Side-chain replacements in a minibinder against Komagataeibacter SufU

The site on SufU, a sulfur transfer protein of Fe-S cluster assembly, posed a mixed chemical problem. A binder had to cover nonpolar helical surface and cysteine-bearing loops while accommodating exposed backbone groups and several arginines, which are costly to remove from water.

Target sequence: MAQDDLYRTVVLQRAKVPHYAGPLAEANMQGQGTNPLCGDRVHLHAVVDAQGRIDRIRHETRGCAICAASADLMAEGVTGQEPARIRQIHADLATAVETGRAPEGLGELSAFAPLHRHRSRIRCAMLPWTALIEMLNDDRDR

Starting binder, 63 residues: NILDPFARFPPDEAEARMARFLLDHRDDRRAGQALIDQIRANERFQPLLPIALLDFEVRHGPQ

Here is the predicted structure of the unmutated complex.
């Protein structure tokens, strides 16, 4: 499948029909982020265990298609993962959107690599990840 | 022209503001379609069309 077809397919599917959208009543951690230029807003609700592993995570996202798709793919990719792995995925995604070359193992998140040509939209893809990392940093600093 | 508010910004900033426009007018298919039509017709902005269409189609379906 051509790179542009994968990018379009992944973004439309996840933005229109998210798998991890919604509040999470049992959440013990909350995160949020905004991108005023595009109008994106992300709220994260997570159950984080005593070892820092994300047991469950949901997002409430209002904004562009890129941000919405990124939030949903993030929720899928970080469920069951501990902070070190989450930070690695975040770094790999940043490399992909900055260079256009996705590191191996990034999965459907590699769909965002074309954003390297649309620098103002890179923040749309990264906003959910920034919100998540800040949430996890606040937990660690307690 | 619907593109006039965006033409005064650098291309990256114009792109983000067009995304904001599509979000702000998410309940107004005509406004979204008008922006898409003008992007398609304007050589300066035409490279933004693939991404702008994603925002339009999420809310309104295919053209």
């Amino acid at each position: 499948m051509a790179q542009d077809d994968l990018y379009r397919t992944v973004v439309l599917q996840r933005a229109k029909v998210p798998h991890y959208a919604g509040p999470l009543a049992e959440a013990n951690m909350q995160g949020q982020g905004t991108n005023p230029l595009c109008g994106d807003r992300v709220h994260l609700h997570a159950v984080v265990d005593a070892q820092g592993r994300i047991d469950r995570i949901r997002h409430e996202t209002r904004g562009c298609a890129i941000c919405a798709a990124s939030a949903d793919l993030m929720a899928e990719g970080v469920t069951g993962q501990e902070p070190a792995r989450i930070r690695q995925i975040h770094a790999d995604l940043a490399t992909a959107v900055e260079t256009g070359r996705a590191p191996e193992g990034l999965g459907e998140l590699s769909a965002f690599a074309p954003l390297h040509r649309h620098r103002s939209r890179i923040r749309c893809a990264m906003l959910p990840w920034t919100a998540l990392i800040e949430m996890l940093n606040d937990d660690r600093d307690r | 022209n619907i593109l006039d508010p965006f033409a005064r910004f650098p291309p990256d900033e114009a792109e983000a503001r067009m995304a904001r426009f599509l979000l702000d007018h998410r309940d107004d298919r005509r406004a979204g379609q008008a922006l898409i039509d003008q992007i398609r017709a304007n050589e300066r902005f035409q490279p933004l069309l693939p991404i702008a269409l994603l925002d339009f189609e999420v809310r309104h379906g295919p053209q």

The binder faced the site with helices 2 and 4. Each mutant was compared with the baseline, meaning the best design up to that point. All structures and binding outcomes were computational predictions, and none was measured.

1. E15K reversed the charge of a helix 2 glutamate that hydrogen-bonded to target H118 and lay against H118 and R121. Predicted affinity was far lower, and the binder could not be placed reliably. Repulsion between the lysine and target R121 was a likely cause.

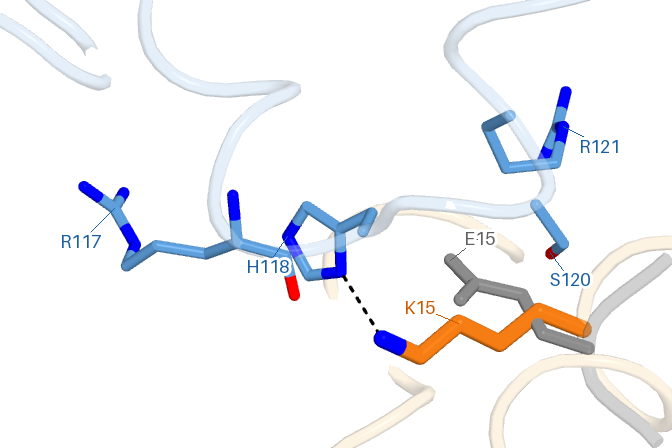
E15K, with the old side chain in gray, the new one in orange and target R117, H118, S120 and R121 in blue. Each close-up shows one of several predicted models, with close polar atoms joined by dashes; the discussion ignores those that don't recur across predictions.

2. D55G removed a helix 4 carboxylate that formed a salt bridge with target R121, hydrogen-bonded to the A65 backbone and touched C64. The modelled interface deteriorated sharply, leaving no dependable binding geometry. The aspartate probably anchored the helix, which glycine may also have loosened.

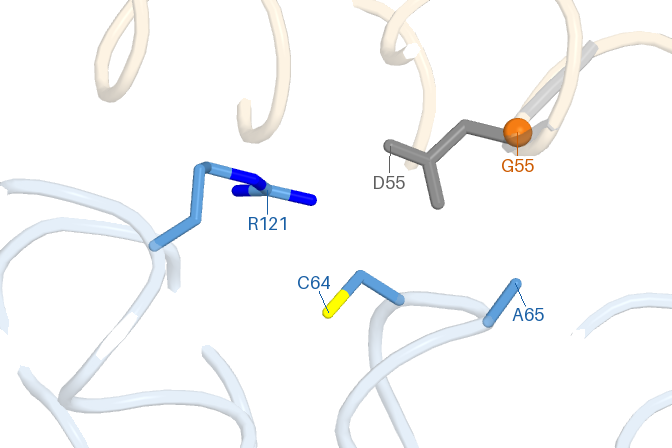
D55G beside target C64, A65 and R121.

3. D12R altered a helix 2 residue whose backbone hydrogen-bonded to target S120. Predicted affinity decreased. The bond survived, and binder E15 gained one to S120, but the new arginine lay near target R119, suggesting that repulsion outweighed the gain.

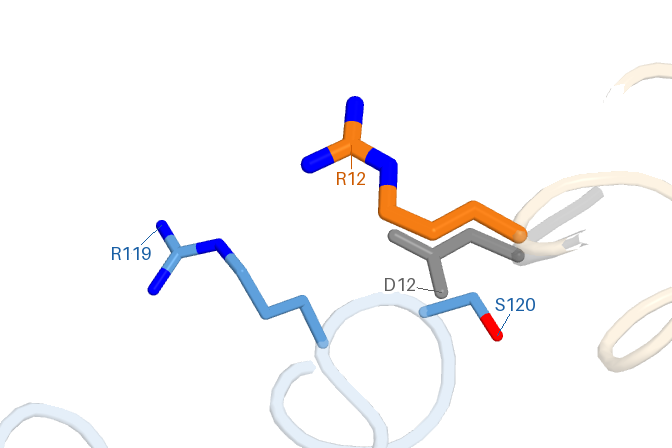
D12R near target R119 and S120.

4. L54F enlarged a helix 4 leucine nestled among target Y7, R8, V11 and L12. The predicted effect was strongly negative. No well-defined complex emerged, perhaps because a rigid aromatic ring could not fit the space that leucine had occupied.

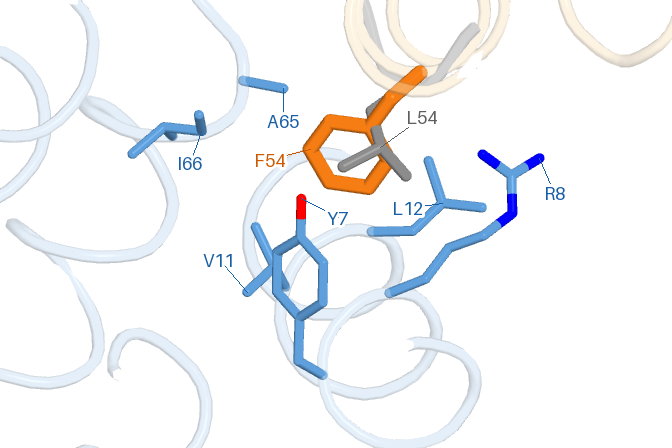
L54F among target Y7, R8, V11 and L12.

5. R26K exchanged one cation for another in a binder loop close to the positively charged target R62. Predicted affinity was essentially unchanged, and arginine was retained. The lysine made no persistent target contact, so any relief of repulsion appeared to matter little.

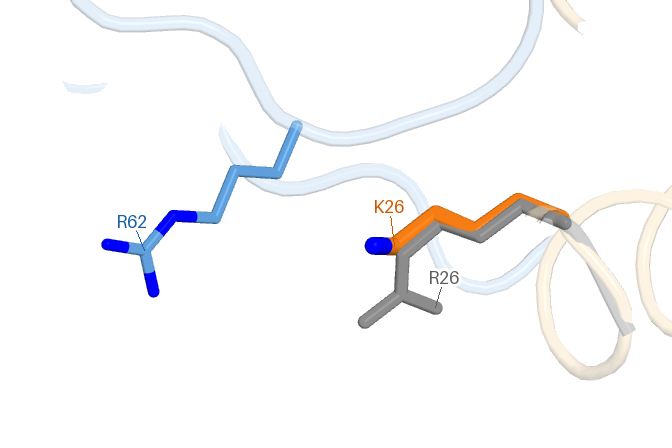
R26K near target R62.

6. R20E reversed the charge of a helix 2 arginine that hydrogen-bonded to the target P36 backbone and rested on C38 and G39. The replacement was expected to hurt binding. Glutamate kept only the C38 contact, and binder L23 lost target G39. The shorter acid presumably could not replace arginine as a donor to a backbone carbonyl.

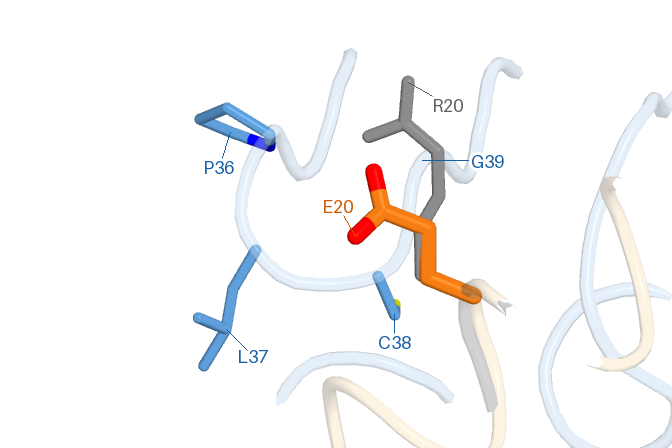
R20E beside target P36, L37, C38 and G39.

7. V58A shortened a helix 4 side chain in contact with target A15, K16 and A65. The predicted effect was neutral, and valine stayed. Alanine only grazed those residues and target L12, while binder D55 lost its contact with target C64. Close packing here therefore seemed dispensable.

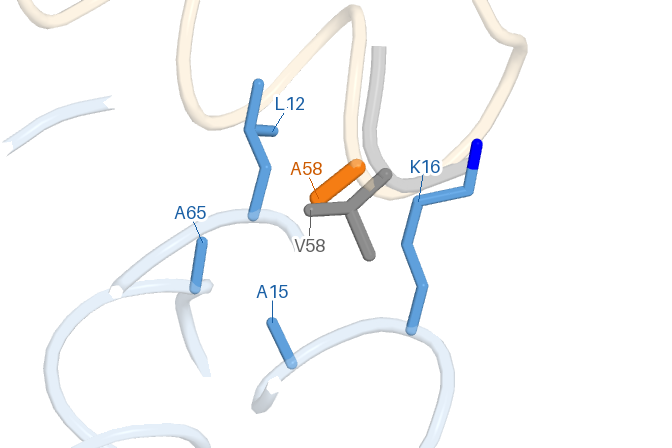
V58A with target L12, A15, K16 and A65.

8. R20Q put a neutral amide in place of the arginine that reached target P36, C38 and G39. Predicted affinity was lower. Glutamine touched C38 and hydrogen-bonded to the G39 backbone instead of P36. Together with R20E, this suggested that arginine's reach or positive charge mattered, since avoiding an acid was not enough.

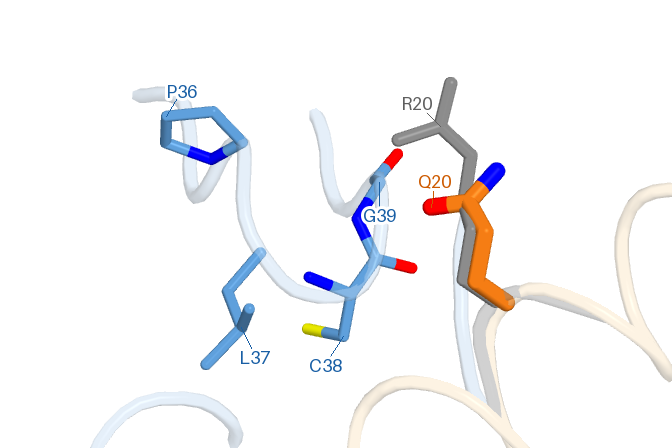
R20Q beside target P36, L37, C38 and G39.

9. L48V trimmed a helix 4 leucine that only brushed target H118. Predicted affinity increased, and the mutant became the baseline. Valine had no lasting contact with the target, so the contacts did not explain the gain. An adjustment within the binder was one possibility.

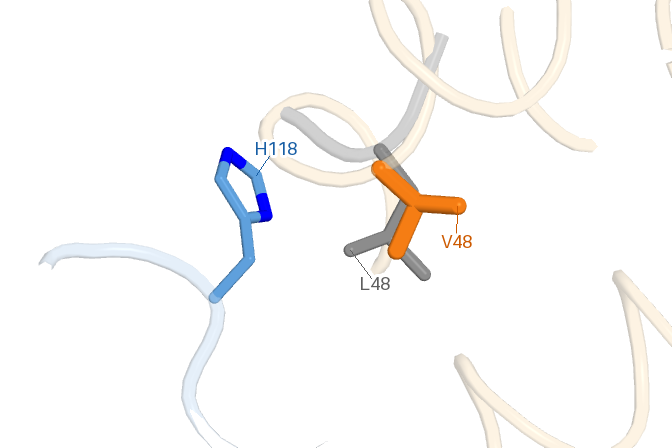
L48V near target H118.

10. V58P introduced proline into helix 4, where valine met target A15, K16 and A65. The modelled interface deteriorated greatly. Proline lay against target L12 instead, and helix 2 contacts shifted: among other changes, binder A19 gained target R121 while binder E15 lost it, and binder R17 lost target L37. Because alanine had been tolerated, backbone distortion was a likelier cause than the loss of valine's packing.

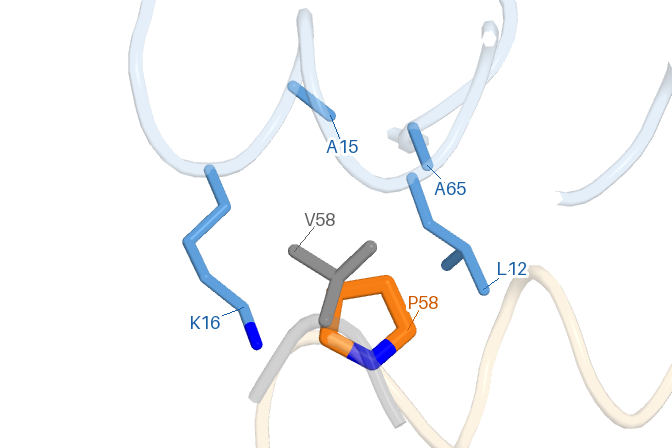
V58P with target L12, A15, K16 and A65.

11. N1S changed the binder's first residue, which had no stable target contact. Predicted affinity stayed about level, and the replacement was not kept. Serine was equally unengaged, as might be expected of a free terminus.

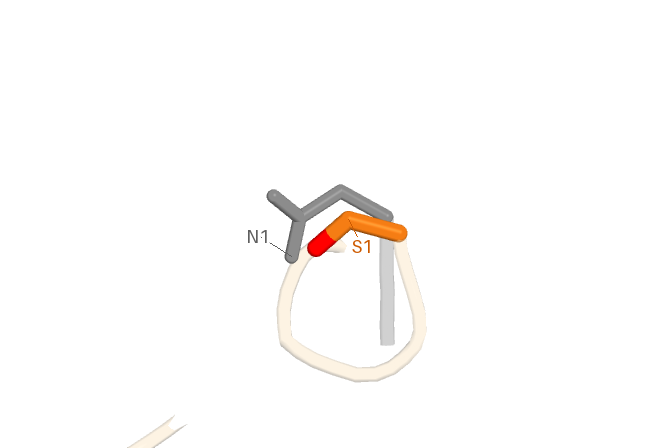
N1S, with no target residue near enough to show.

12. E15Q removed the charge of the helix 2 glutamate beside target H118 and R121. The modelled interface was of similar quality, and glutamate remained. Glutamine preserved both contacts, including the H118 hydrogen bond, while binder D12 gained bonds to the target R119 and S120 backbones. Set against E15K, this implied that the position could do without a negative charge but disfavored a positive one.

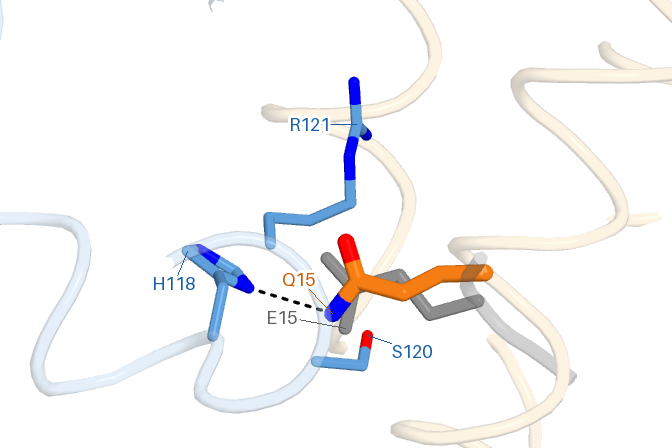
E15Q beside target H118, S120 and R121.

13. P5A replaced a helix 1 proline that did not engage the target. The predicted effect was positive, and P5A joined L48V in the baseline. Alanine also stayed clear of the target, but binder D12 now rested against target R119. A more regular helix 1 may have helped to position helix 2.

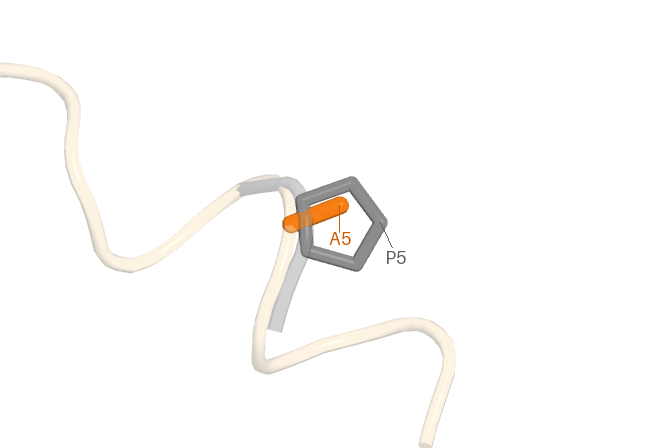
P5A, with no target residue close enough to draw.

14. E57L substituted a nonpolar side chain for the helix 4 glutamate that formed a salt bridge with target R8. Predicted affinity decreased steeply, and the binding arrangement became uncertain. Leucine could not compensate the arginine's charge, which probably accounted for the loss.

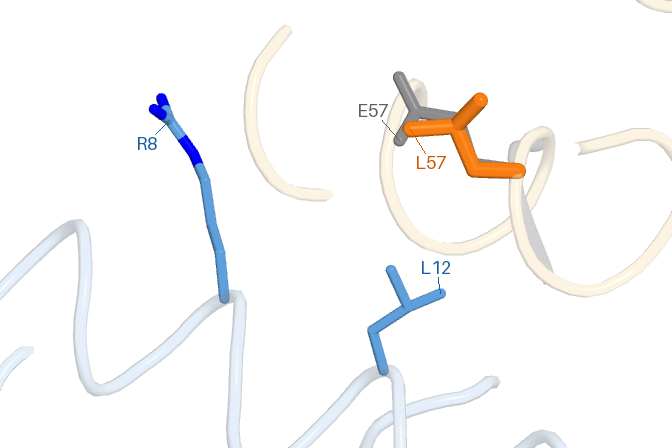
E57L near target R8 and L12.

15. R26I placed a branched hydrocarbon at the loop position near target R62. It was expected to hurt binding severely. Isoleucine found no stable partner, and contacts changed elsewhere: binder L23 traded target G39 for C64, binder V58 lost target A65, and binder I51 and E57 gained target R121 and L12, respectively. Since lysine had been tolerated, the loop may have needed a flexible, polar residue to keep the helices in register.

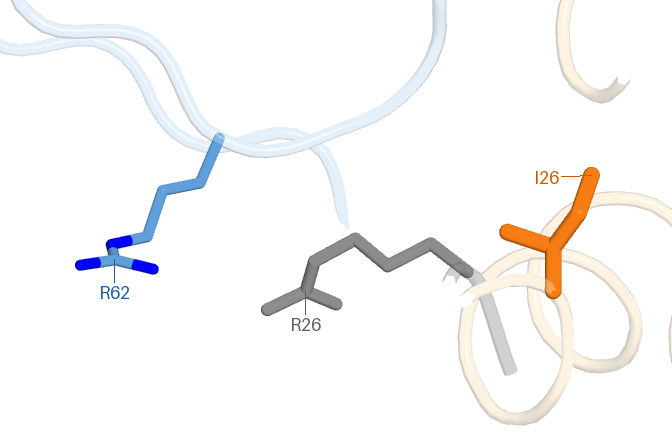
R26I near target R62.

16. A52L enlarged a helix 4 alanine that lacked a consistent target contact. The modelled interface improved, and the replacement was carried forward. Leucine itself only skimmed target R121, but neighboring binder I51 gained contacts with target Y7, L115 and R121. The benefit seemed to come indirectly, from better seating of I51.

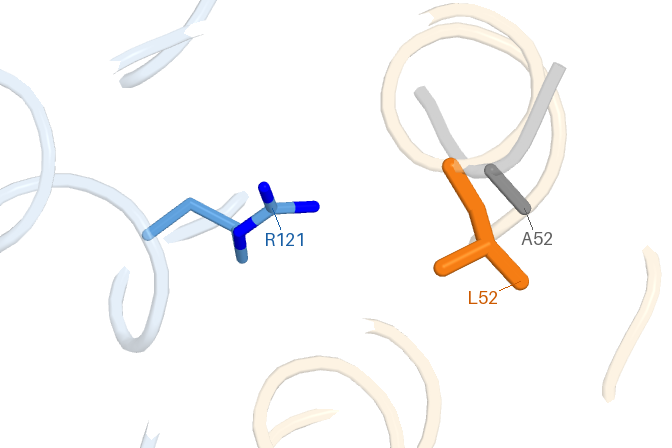
A52L beside target R121.

17. E43P put proline early in helix 4, at a position that did not engage the target. Predicted affinity was about the same, and the baseline stood. Proline made no steady contact either, and was probably accommodated because the start of a helix has less need of backbone hydrogen-bond donors.

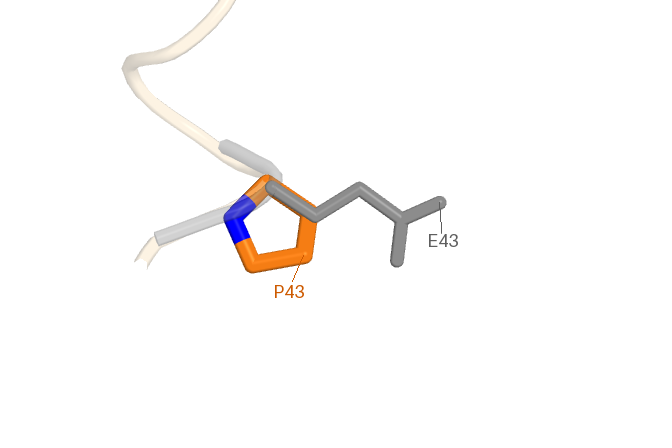
E43P, with no target residue near enough to show.

18. R8Q neutralized a binder loop arginine that had no regular partner on the target. It was expected neither to help nor to hurt, and was not adopted. Glutamine likewise stayed out of the interface, suggesting that this charge contributed little.

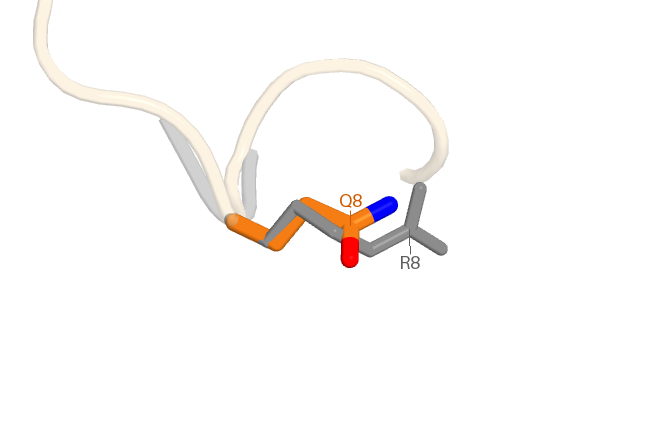
Binder replacement R8Q, with no target residue close enough to draw.

The best design combined P5A, L48V and A52L. Its interface was modelled with confidence, and its predicted affinity was far higher than that of the starting binder.

Final sequence: NILDAFARFPPDEAEARMARFLLDHRDDRRAGQALIDQIRANERFQPVLPILLLDFEVRHGPQ

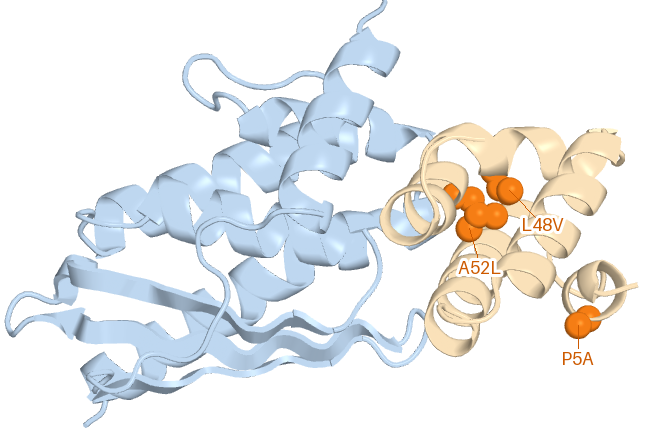
The final complex, with the target in pale blue, the binder in pale orange and the side chains changed from the start as orange spheres.

Overall, the predictions favored a helix 4 that combined aliphatic packing with acidic partners for the target's arginines. Binder I51 contacted target Y7, I66, L115, H118 and R121, and binder L54 fitted against target R8, V11 and L12. The binder carboxylates D55 and E57 paired with target R121 and R8, respectively, while position 58 accepted valine or alanine. On helix 2, the predictions favored arginine at 20 to reach the target P36 backbone, glutamate or glutamine at 15 to bond with target H118, and aspartate over arginine at 12.

The predicted gains came from alanine at binder position 5, valine at 48 and leucine at 52, all with little or no direct target contact. The changes to avoid were a positive charge at 12 or 15, a shorter polar residue at 20, an aromatic ring at 54, loss of the acid at 55 or 57, proline at 58 and isoleucine at 26.